# Tuning a minibinder against PncC

The target was nicotinamide-nucleotide amidohydrolase PncC, an enzyme of bacterial NAD recycling. The site lay across a pair of helices and their neighbouring loops and strands, where hydrophobic side chains sit among charged ones.

Target sequence: MTETLSPALPDDIEALVHAVLRAARDRDRTLATAESCTGGLLASLLTDVEGAGHVFERGFVCYSEDAKCELLGIARERIDSCGAVSREVAVAMAKGAILRSHADIAMAITGFAGAGGPGDEEGLVHLACALRGGATTHREAHFGAIGRGAIRIASLRAALEMMRDAIG

Starting minibinder, 88 residues: SRKRELMDEPLELYDEFMRKAREFEEEFGGLDEEAKERLRELRVRMSDILLDVVEIGSEEELERTKEIMKALVEKAKEILEEARAEHQ

Backbone model:
């Protein structure tokens, strides 16, 4: 029996997690994550299935700009010019996670889960999935001002779908 | 694997340089503005190369990319050496 710390995850997210882990195992692929606005929830989901822990290799929680630079080697200049919530930084986060891990596939999430400051678009989330020795995909999502929890859940769903598609 | 090993060397070279740059800053309080800008340009190029390395599937291209990174790191080290000499 699998237990989770989240009391109310949608059934489709649980199904996606199982699908991603099964596909990765069947193709002998390992996974890493680089999370900002989701705070480690994707890693928690990928480690929450009994007997599948060998598929998940490591996760990075890069909530601050300094953490993105220090943990993932992202150039400060890129964050300064593009913003932390951008295609360029999401792609760099995913690729940084590949470079600084043993994983074959890395999933990155950066976005505004809440209202944020002036000019920040609540619900704007950039996602990137990098393959070691292969293509990196990107998605720009506009979930809207639907609340922090709902934005984070939508981000997790999008990330899992991207991972499933990248594993093939 | 061999491809993973070839990806590791550019990263190791970059990290070694970043460590040396940090040591310089601690010892001398930083670089003058001209040296800072030269290193900034090289750092951006090195970062872009590391991001490119992730998508490279051929060992031949990885080997060539490693040599480019090595050359950039040597150039960056020369800038630090020049700056150190100016503090003498």
């Amino acid at each position: 029996m699998t237990e989770t710390l989240s009391p109310a995850l949608p059934d489709d997210i649980e199904a996606l997690v199982h699908a991603v882990l099964r596909a990765a195992r069947d193709r002998d692929r390992t996974l890493a994550t680089a999370e900002s606005c989701t705070g480690g929830l994707l890693a928690s989901l990928l480690t929450d299935v009994e007997g599948a822990g060998h598929v998940f290799e490591r996760g990075f929680v890069c909530y601050s700009e300094d953490a993105k630079c220090e943990l993932l080697g992202i150039a400060r200049e890129r964050i300064d010019s593009c913003g932390a919530v951008s295609r360029e930084v999401a792609v760099a986060m995913a690729k940084g996670a590949i470079l600084r891990s043993h994983a074959d596939i890395a999933m990155a999430i950066t976005g505004f889960a809440g209202a944020g400051g002036p000019g920040d678009e609540e619900g704007l989330v950039h996602l990137a999935c990098a393959l070691r020795g292969g293509a990196t995909t990107h998605r720009e999502a506009h979930f809207g001002a639907i609340g922090r929890g709902a934005i984070r859940i939508a981000s997790l769903r999008a990330a899992l779908e991207m991972m499933r598609d990248a594993i093939g | 694997s061999r491809k993973r090993e070839l990806m590791d060397e550019p990263l190791e070279l970059y990290d070694e340089f970043m460590r040396k740059a940090r040591e310089f800053e601690e010892e001398f309080g930083g670089l003058d503005e001209e040296a800072k800008e030269r290193l900034r340009e090289l750092r951006v190029r090195m970062s872009d190369i590391l991001l490119d390395v992730v998508e490279i599937g051929s060992e031949e291209e990885l080997e060539r990319t490693k040599e480019i990174m090595k050359a950039l790191v040597e150039k960056a080290k020369e800038i630090l050496e020049e700056a150190r000499a100016e503090h003498q």

Every structure and every change in binding described here came from computational prediction, not measurement.

The binder's first helix lay along target Leu99, Arg100, His102 and Arg132. Its second helix ran from target Glu77 and Arg78, past Lys95, to the strand carrying Thr136. Each step mutated the current lead, the best design up to that point, and was compared with it. Mutations always refer to the binder.

## The second helix and the surface around target Lys95

Step 1 combined V44Y and L51A in the second helix. Val44 had rested against target Glu77, while Leu51 lay against target Ala92 and Lys95, with a backbone hydrogen bond to the latter. Computed binding went down sharply. Tyr44 still met Glu77, but Ala51 only grazed Lys95. Losing the leucine's hydrophobic bulk was a plausible cause, although the tyrosine may have contributed.

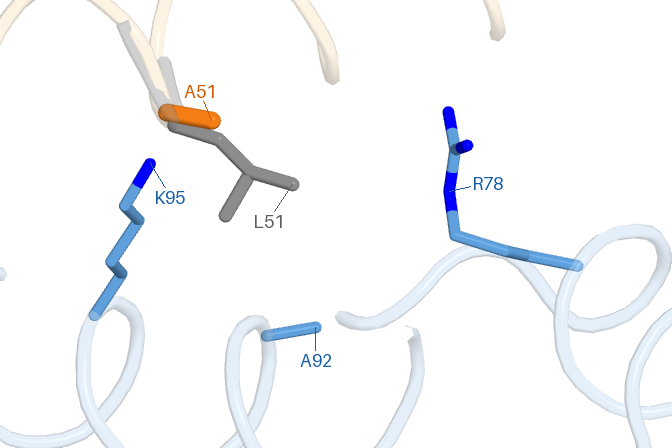
L51A beside target Arg78, Ala92 and Lys95, with the old side chain in gray, the new one in orange and target residues in blue. Dashes in these pictures mark polar contacts in a single prediction; only those that persist from model to model count as bonds in the text.

Step 2 made R4L and E55H. Arg4, in the first helix, had contacted target His102 and Arg132 and formed a salt bridge with Asp104. Glu55, in the second, had a salt bridge to target Lys95 and hydrogen bonds to the backbone and side chain of Thr136. The variant was expected to be a much weaker binder. Leu4 found no stable partner, and His55 traded the salt bridge and Thr136 bonds for a hydrogen bond to the target Gly134 backbone. Either loss could have mattered.

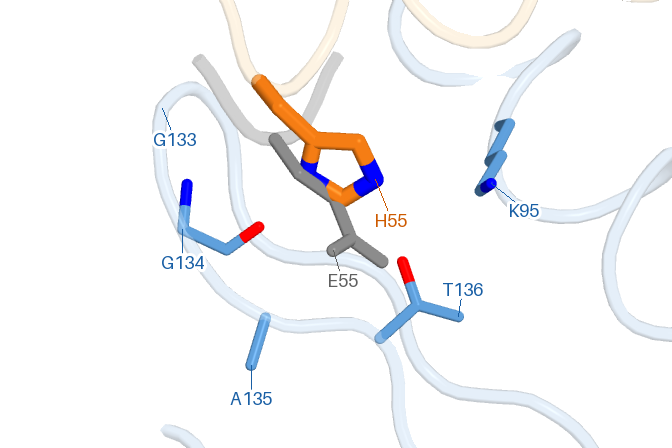
E55H with target Lys95 and the stretch from Gly133 to Thr136.

## Along target Leu99 and Arg100

Step 3 paired L11V with V44L. Leu11, in the first helix, had leaned on target Leu99 and Arg100, and Val44 on target Glu77. Computed binding went up, and this design became the current lead. Val11 kept the Leu99 contact, Leu44 stayed against Glu77, and binder Ser47 gained a hydrogen bond to target Arg78. Redistributing hydrophobic bulk may have seated the helices better, but neither mutation could be credited alone.

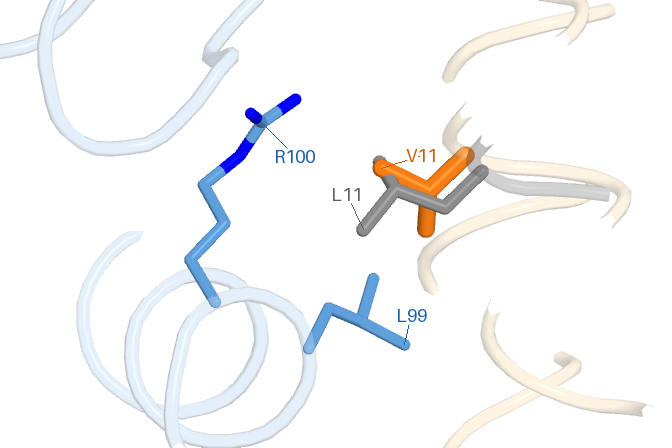
L11V next to target Leu99 and Arg100.

Step 4 introduced V11I and D15Q in the first helix, where Val11 had touched target Leu99 and Asp15 had formed a salt bridge with target Arg100. A large drop in computed binding followed. Ile11 still reached Leu99, but Gln15 had no lasting contact. Removing the negative charge opposite an arginine probably hurt, and the larger isoleucine may have added to the cost.

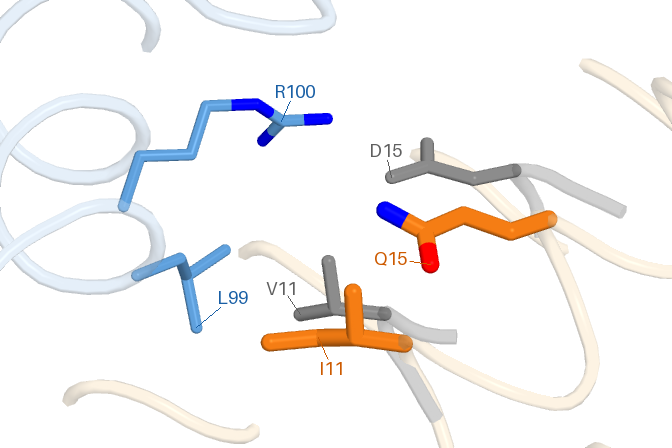
V11I and D15Q with target Leu99 and Arg100.

Step 5 tried L50V in the second helix and I56M in the loop after it. Leu50 had only brushed target Leu99, and Ile56 target Gly133. Computed binding stayed about level, so the current lead was kept. Both replacements remained at the fringe of their partners, suggesting that swapping one loosely engaged hydrophobic residue for another changed little.

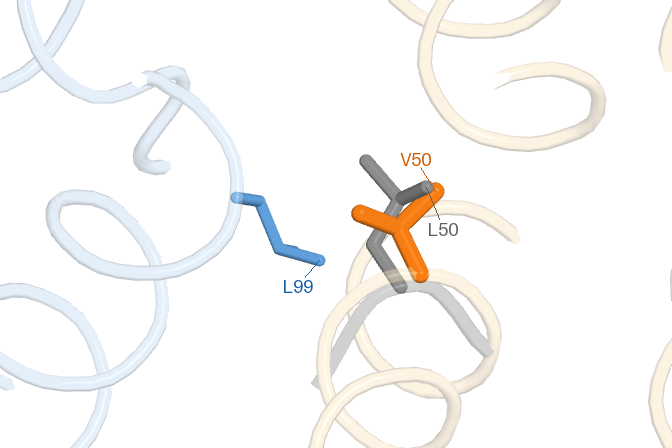
L50V near target Leu99.

## The target's strand edge and Gly133 loop

Step 6 made D15N and E55N. Asp15 had paired with target Arg100, and Glu55 with target Lys95 and Thr136. This design was expected to be a far weaker binder. Asn15 hardly reached Arg100, while Asn55 hydrogen-bonded to Lys95 and the target Gly134 backbone. Both salt bridges and the Thr136 bonds were gone, so neutral amides appeared to be poor substitutes for at least one of these acids.

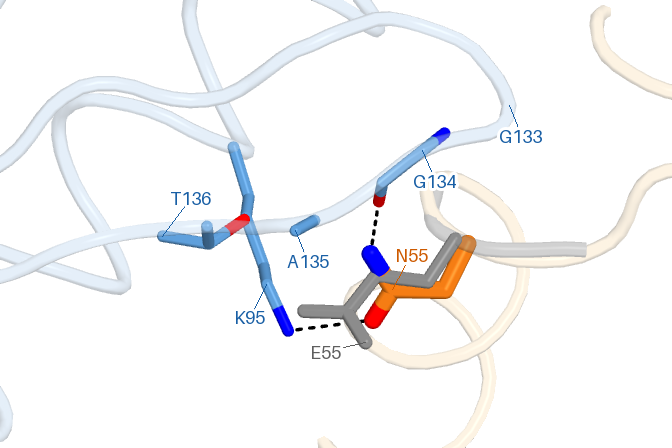
E55N beside target Lys95, Gly134 and Thr136.

Step 7 brought together V11I and the loop mutation G57A. Val11 had sat against target Leu99, and Gly57 had skimmed target Gly133. Computed binding went down. The contacts were essentially unchanged and did not explain the decline.

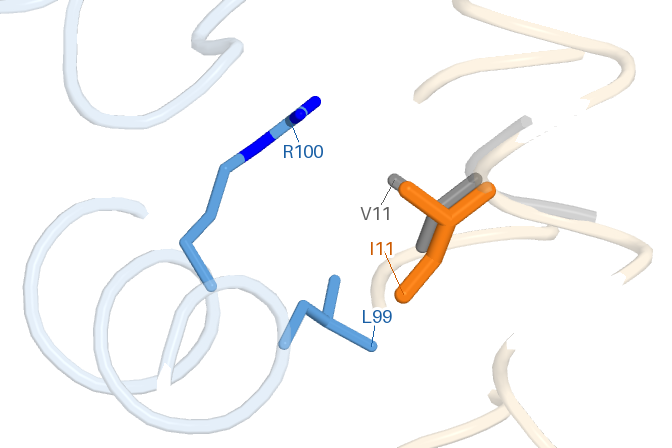
V11I opposite target Leu99 and Arg100.

## From target Gly73 to Glu77

Step 8 combined M18Q and L50H. Met18, in the first helix, had no consistent target contact, and Leu50 had only a glancing one with target Leu99. The result was expected to be a stronger binder and became the current lead, carrying both mutations alongside L11V and V44L.

His50 settled against target Gly73 and Leu99 and hydrogen-bonded to Arg100. Binder Val11, Tyr14 and Leu44 gained contacts with target Arg100, Gly73 and Arg78, respectively, although Asp15 lost its salt bridge and Ser47 its bond to Arg78. Histidine offers a flat ring for packing and nitrogens for hydrogen bonding, which plausibly suited this partly polar patch. Gln18 stayed off the interface, though an indirect contribution could not be excluded.

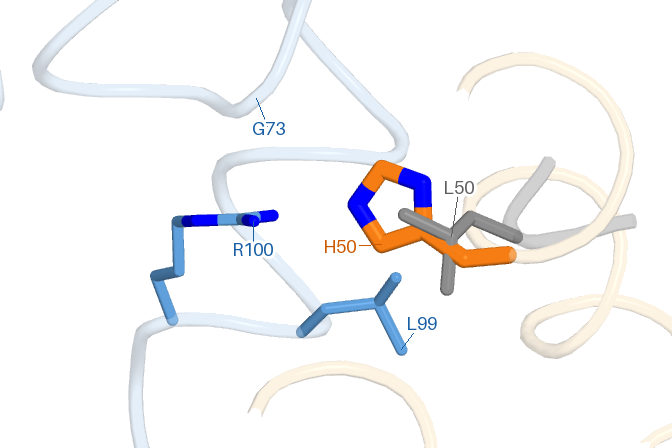
L50H among target Gly73, Leu99 and Arg100.

Step 9 tested R40A and G57M. Arg40, in the second helix, had lain against target Glu77, while Gly57 now had no regular partner. There was no clear change in computed binding, and neither mutation was kept. Ala40 still contacted Glu77, and Met57 just reached target Gly133. The long, charged side chain at position 40 seemed dispensable.

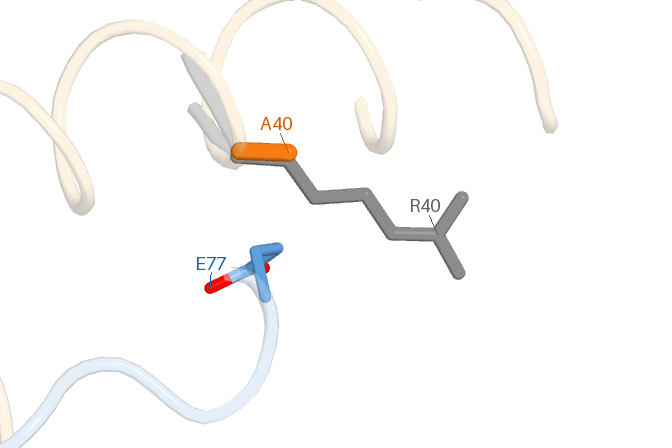
R40A beside target Glu77.

## The target's His102 rim and the middle of the site

Step 10 made R4Y and H50L. Arg4 had rested on target His102 and Arg132, and His50 had engaged target Gly73, Leu99 and Arg100. Computed binding fell. Tyr4 retained only Arg132, and Leu50 made slight contact with Leu99 and no hydrogen bond. The salt bridge from binder Asp15 to Arg100 returned, but apparently could not make up the difference.

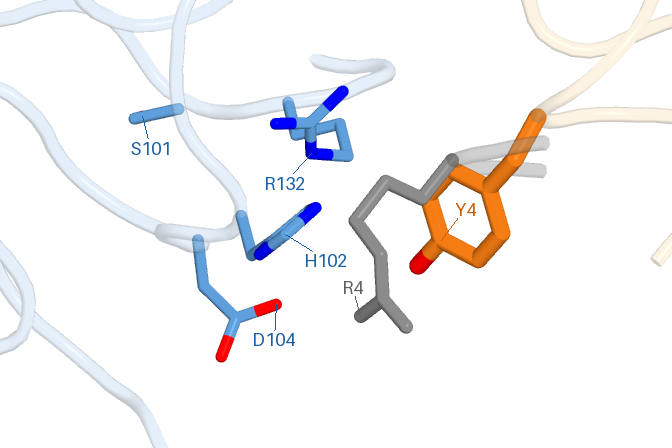
R4Y with target Ser101, His102, Asp104 and Arg132.

Step 11 paired R45K with H50L. Arg45, in the second helix, had made no sustained contact, whereas His50 had spanned target Gly73, Leu99 and Arg100. A weaker binder was predicted. Lys45 stayed clear of the target, and Leu50 again only skirted Leu99. Since R45K was a conservative change away from the interface, losing the histidine's packing and hydrogen bond was the likelier cause.

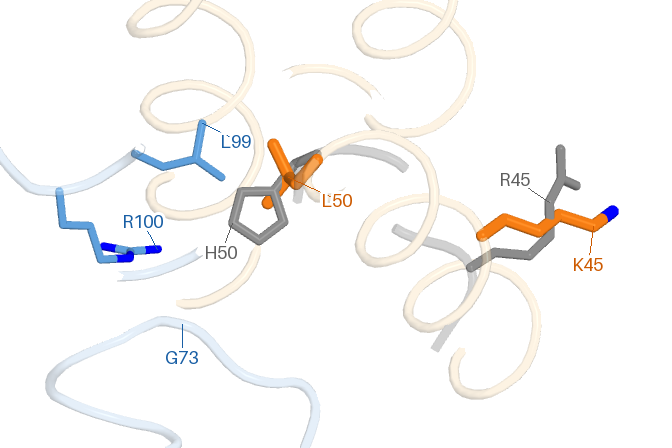
H50L and R45K, shown with target Gly73, Leu99 and Arg100.

Step 12 combined R40A and R45K. Of the two arginines, only Arg40 had touched the target, at Glu77. Computed binding was essentially unchanged, and the current lead stood. Ala40 kept that contact and Lys45 made none. The apparent tolerance of R45K here strengthened the inference that H50L had caused the previous decline.

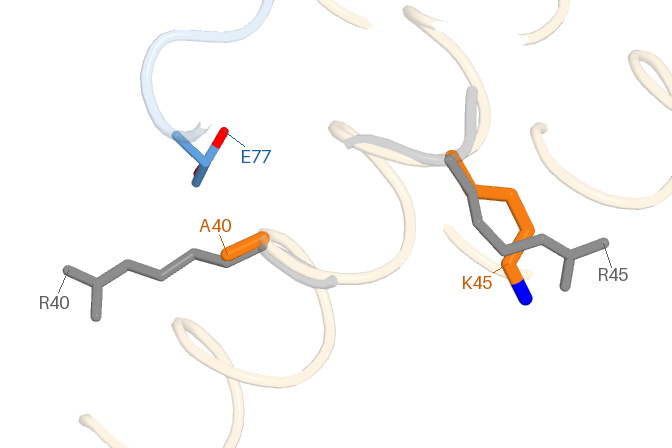
R40A and R45K, shown with target Glu77.

## Across the face of both binder helices

Step 13 introduced R4L and L51V. Arg4 had contacted target His102 and Arg132, and Leu51 target Ala92 and Lys95. Computed binding went down steeply. Leu4 kept only His102. Val51 retained both partners, but binder Ser47 lost its hydrogen bonds to the backbone of target Gly73 and Ala75. The shorter, beta-branched valine may have shifted the helix, though its effect could not be separated from that of R4L.

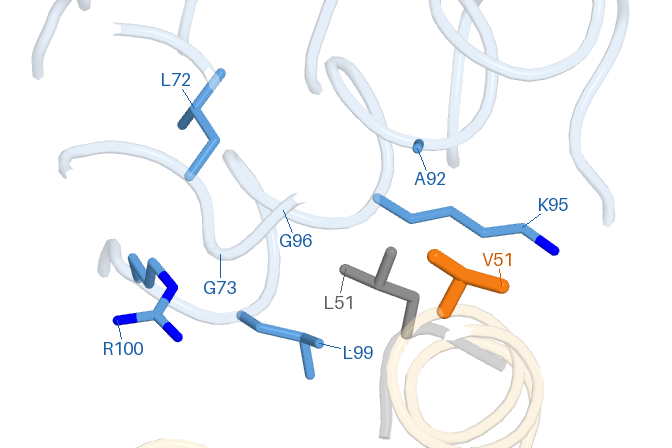
L51V amid target residues including Gly73, Ala92, Lys95 and Leu99.

Step 14 tried Y14M and E37K. Tyr14, in the first helix, had covered target Gly73, while Glu37, in the second, had no persistent contact. The variant was expected to bind about as well as the current lead and was not carried forward. Met14 lightly touched target Gly73 and Arg100, and Lys37 remained unengaged. A restored Asp15 salt bridge and a new contact between binder Val53 and target Leu99 may have offset the missing ring.

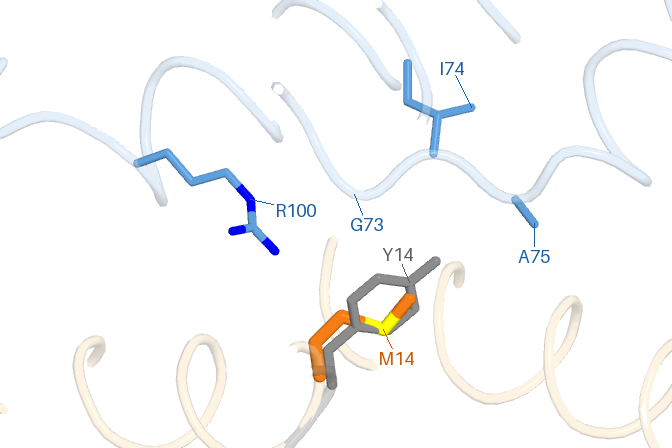
Y14M near target Gly73, Ile74, Ala75 and Arg100.

Step 15 made D15L and E55D. Asp15 had only marginal contact with target Arg100 in this lead, while Glu55 still held target Lys95 and Thr136. Computed binding dropped a long way. Leu15 remained marginal, and Asp55 kept the Lys95 salt bridge but lost the Thr136 hydrogen bonds. Aspartate is one methylene shorter than glutamate, so reach probably mattered as well as charge, although D15L may have shared the blame.

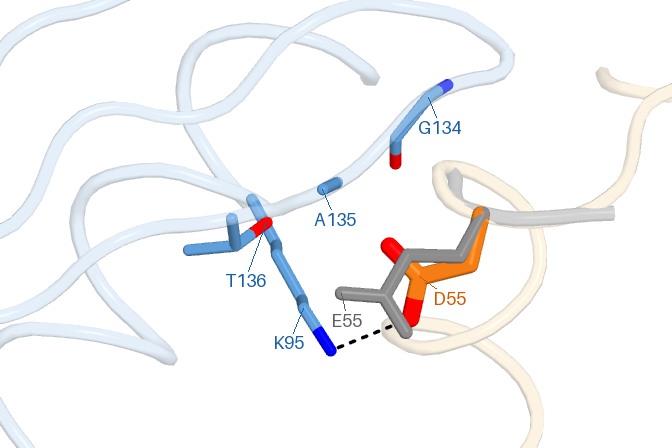
E55D beside target Lys95, Gly134, Ala135 and Thr136.

Step 16 changed two neighbours, with Y14D and D15A. Tyr14 had lain over target Gly73, and Asp15 had grazed target Arg100. The prediction was for a much weaker binder. Neither new residue held a target contact, and binder Arg4 lost both His102 and Arg132, while Met7 lost target Leu99. This pattern suggested that the first helix had loosened well beyond the mutated positions.

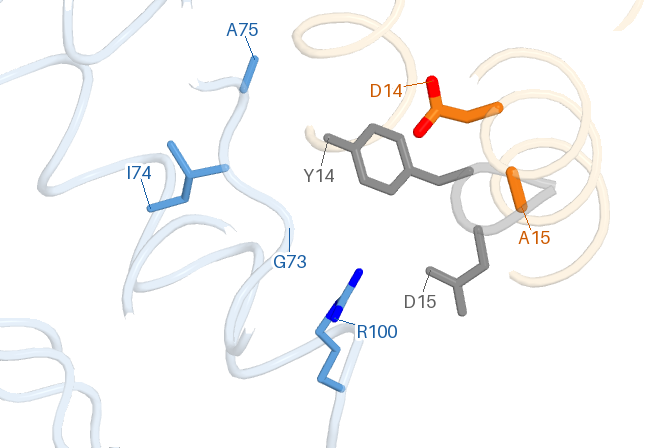
Y14D and D15A with target Gly73, Ile74, Ala75 and Arg100.

Step 17 combined V11L and L44K. Val11 had fitted against target Leu99 and Arg100, and Leu44 against target Glu77 and Arg78. Computed binding went down markedly. Leu11 kept only Arg100, Lys44 touched Glu77 without forming a salt bridge, and binder Ser47 lost its hold on target Gly73 and Ala75. A positive charge near Arg78, extra bulk at position 11, or both may have disturbed the fit.

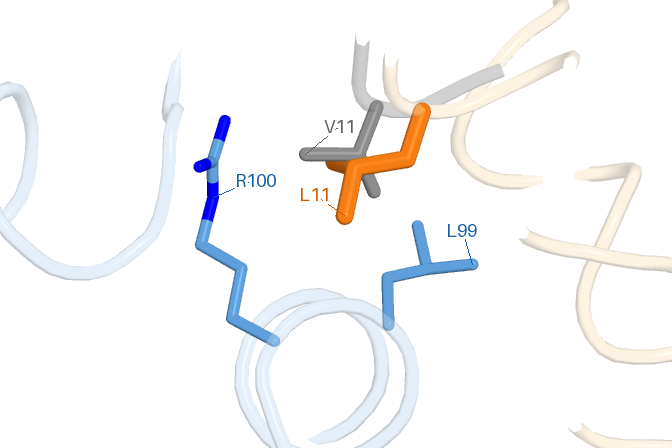
V11L next to target Leu99 and Arg100.

## The whole interface

The best design overall came from step 8. It carried L11V, M18Q, V44L and L50H, had a confidently predicted interface, and was expected to be a stronger binder than the starting design.

Final sequence: SRKRELMDEPVELYDEFQRKAREFEEEFGGLDEEAKERLRELRLRMSDIHLDVVEIGSEEELERTKEIMKALVEKAKEILEEARAEHQ

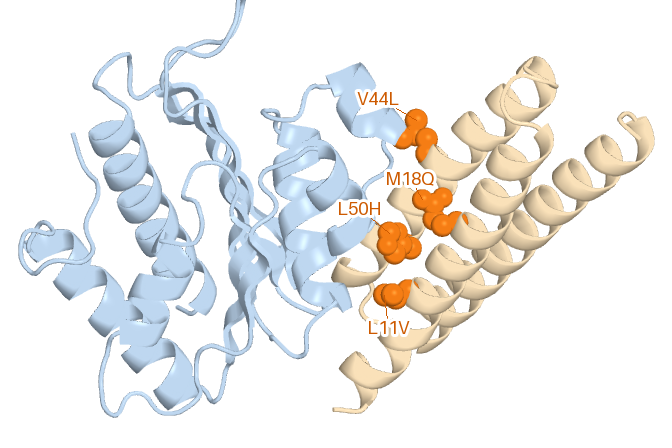
The final complex, with the target in pale blue, the binder in pale orange and side chains that differ from the start as orange spheres.

Because mutations came in pairs, preferences at single positions remained inferences. In the binder's second helix, the predictions favored histidine at 50, joining target Gly73, Leu99 and Arg100, and a full-sized leucine at 51 against Ala92 and Lys95. At 55 they favored glutamate, which had the charge for target Lys95 and the length for Thr136. Leucine suited position 44, along target Glu77 and Arg78. Several unmutated binder residues supported these: Ser47 hydrogen-bonded to the target's loop backbone, Val54 nestled against target Lys95, Ile98 and Leu99, and Arg43, Asp48 and Asp52 formed salt bridges with target Glu77, Arg78 and Lys95, respectively.

In the first helix, the predictions favored a compact valine at 11, arginine at 4 and aspartate at 15, even though the best design lacked a steady Asp15 salt bridge. Positions 37, 40 and 45 appeared more forgiving, and 14 seemed to accept methionine.

The changes to avoid, judging by computed binding, were shrinking Leu51, shortening or neutralizing Glu55, returning His50 to leucine, enlarging Val11 and replacing Arg4 or Asp15. Tyrosine or lysine at 44 and aspartate at 14 were also suspect. Overall, the predictions favored closely sized hydrophobic side chains interspersed with polar groups able to reach the target's charged residues and exposed backbone.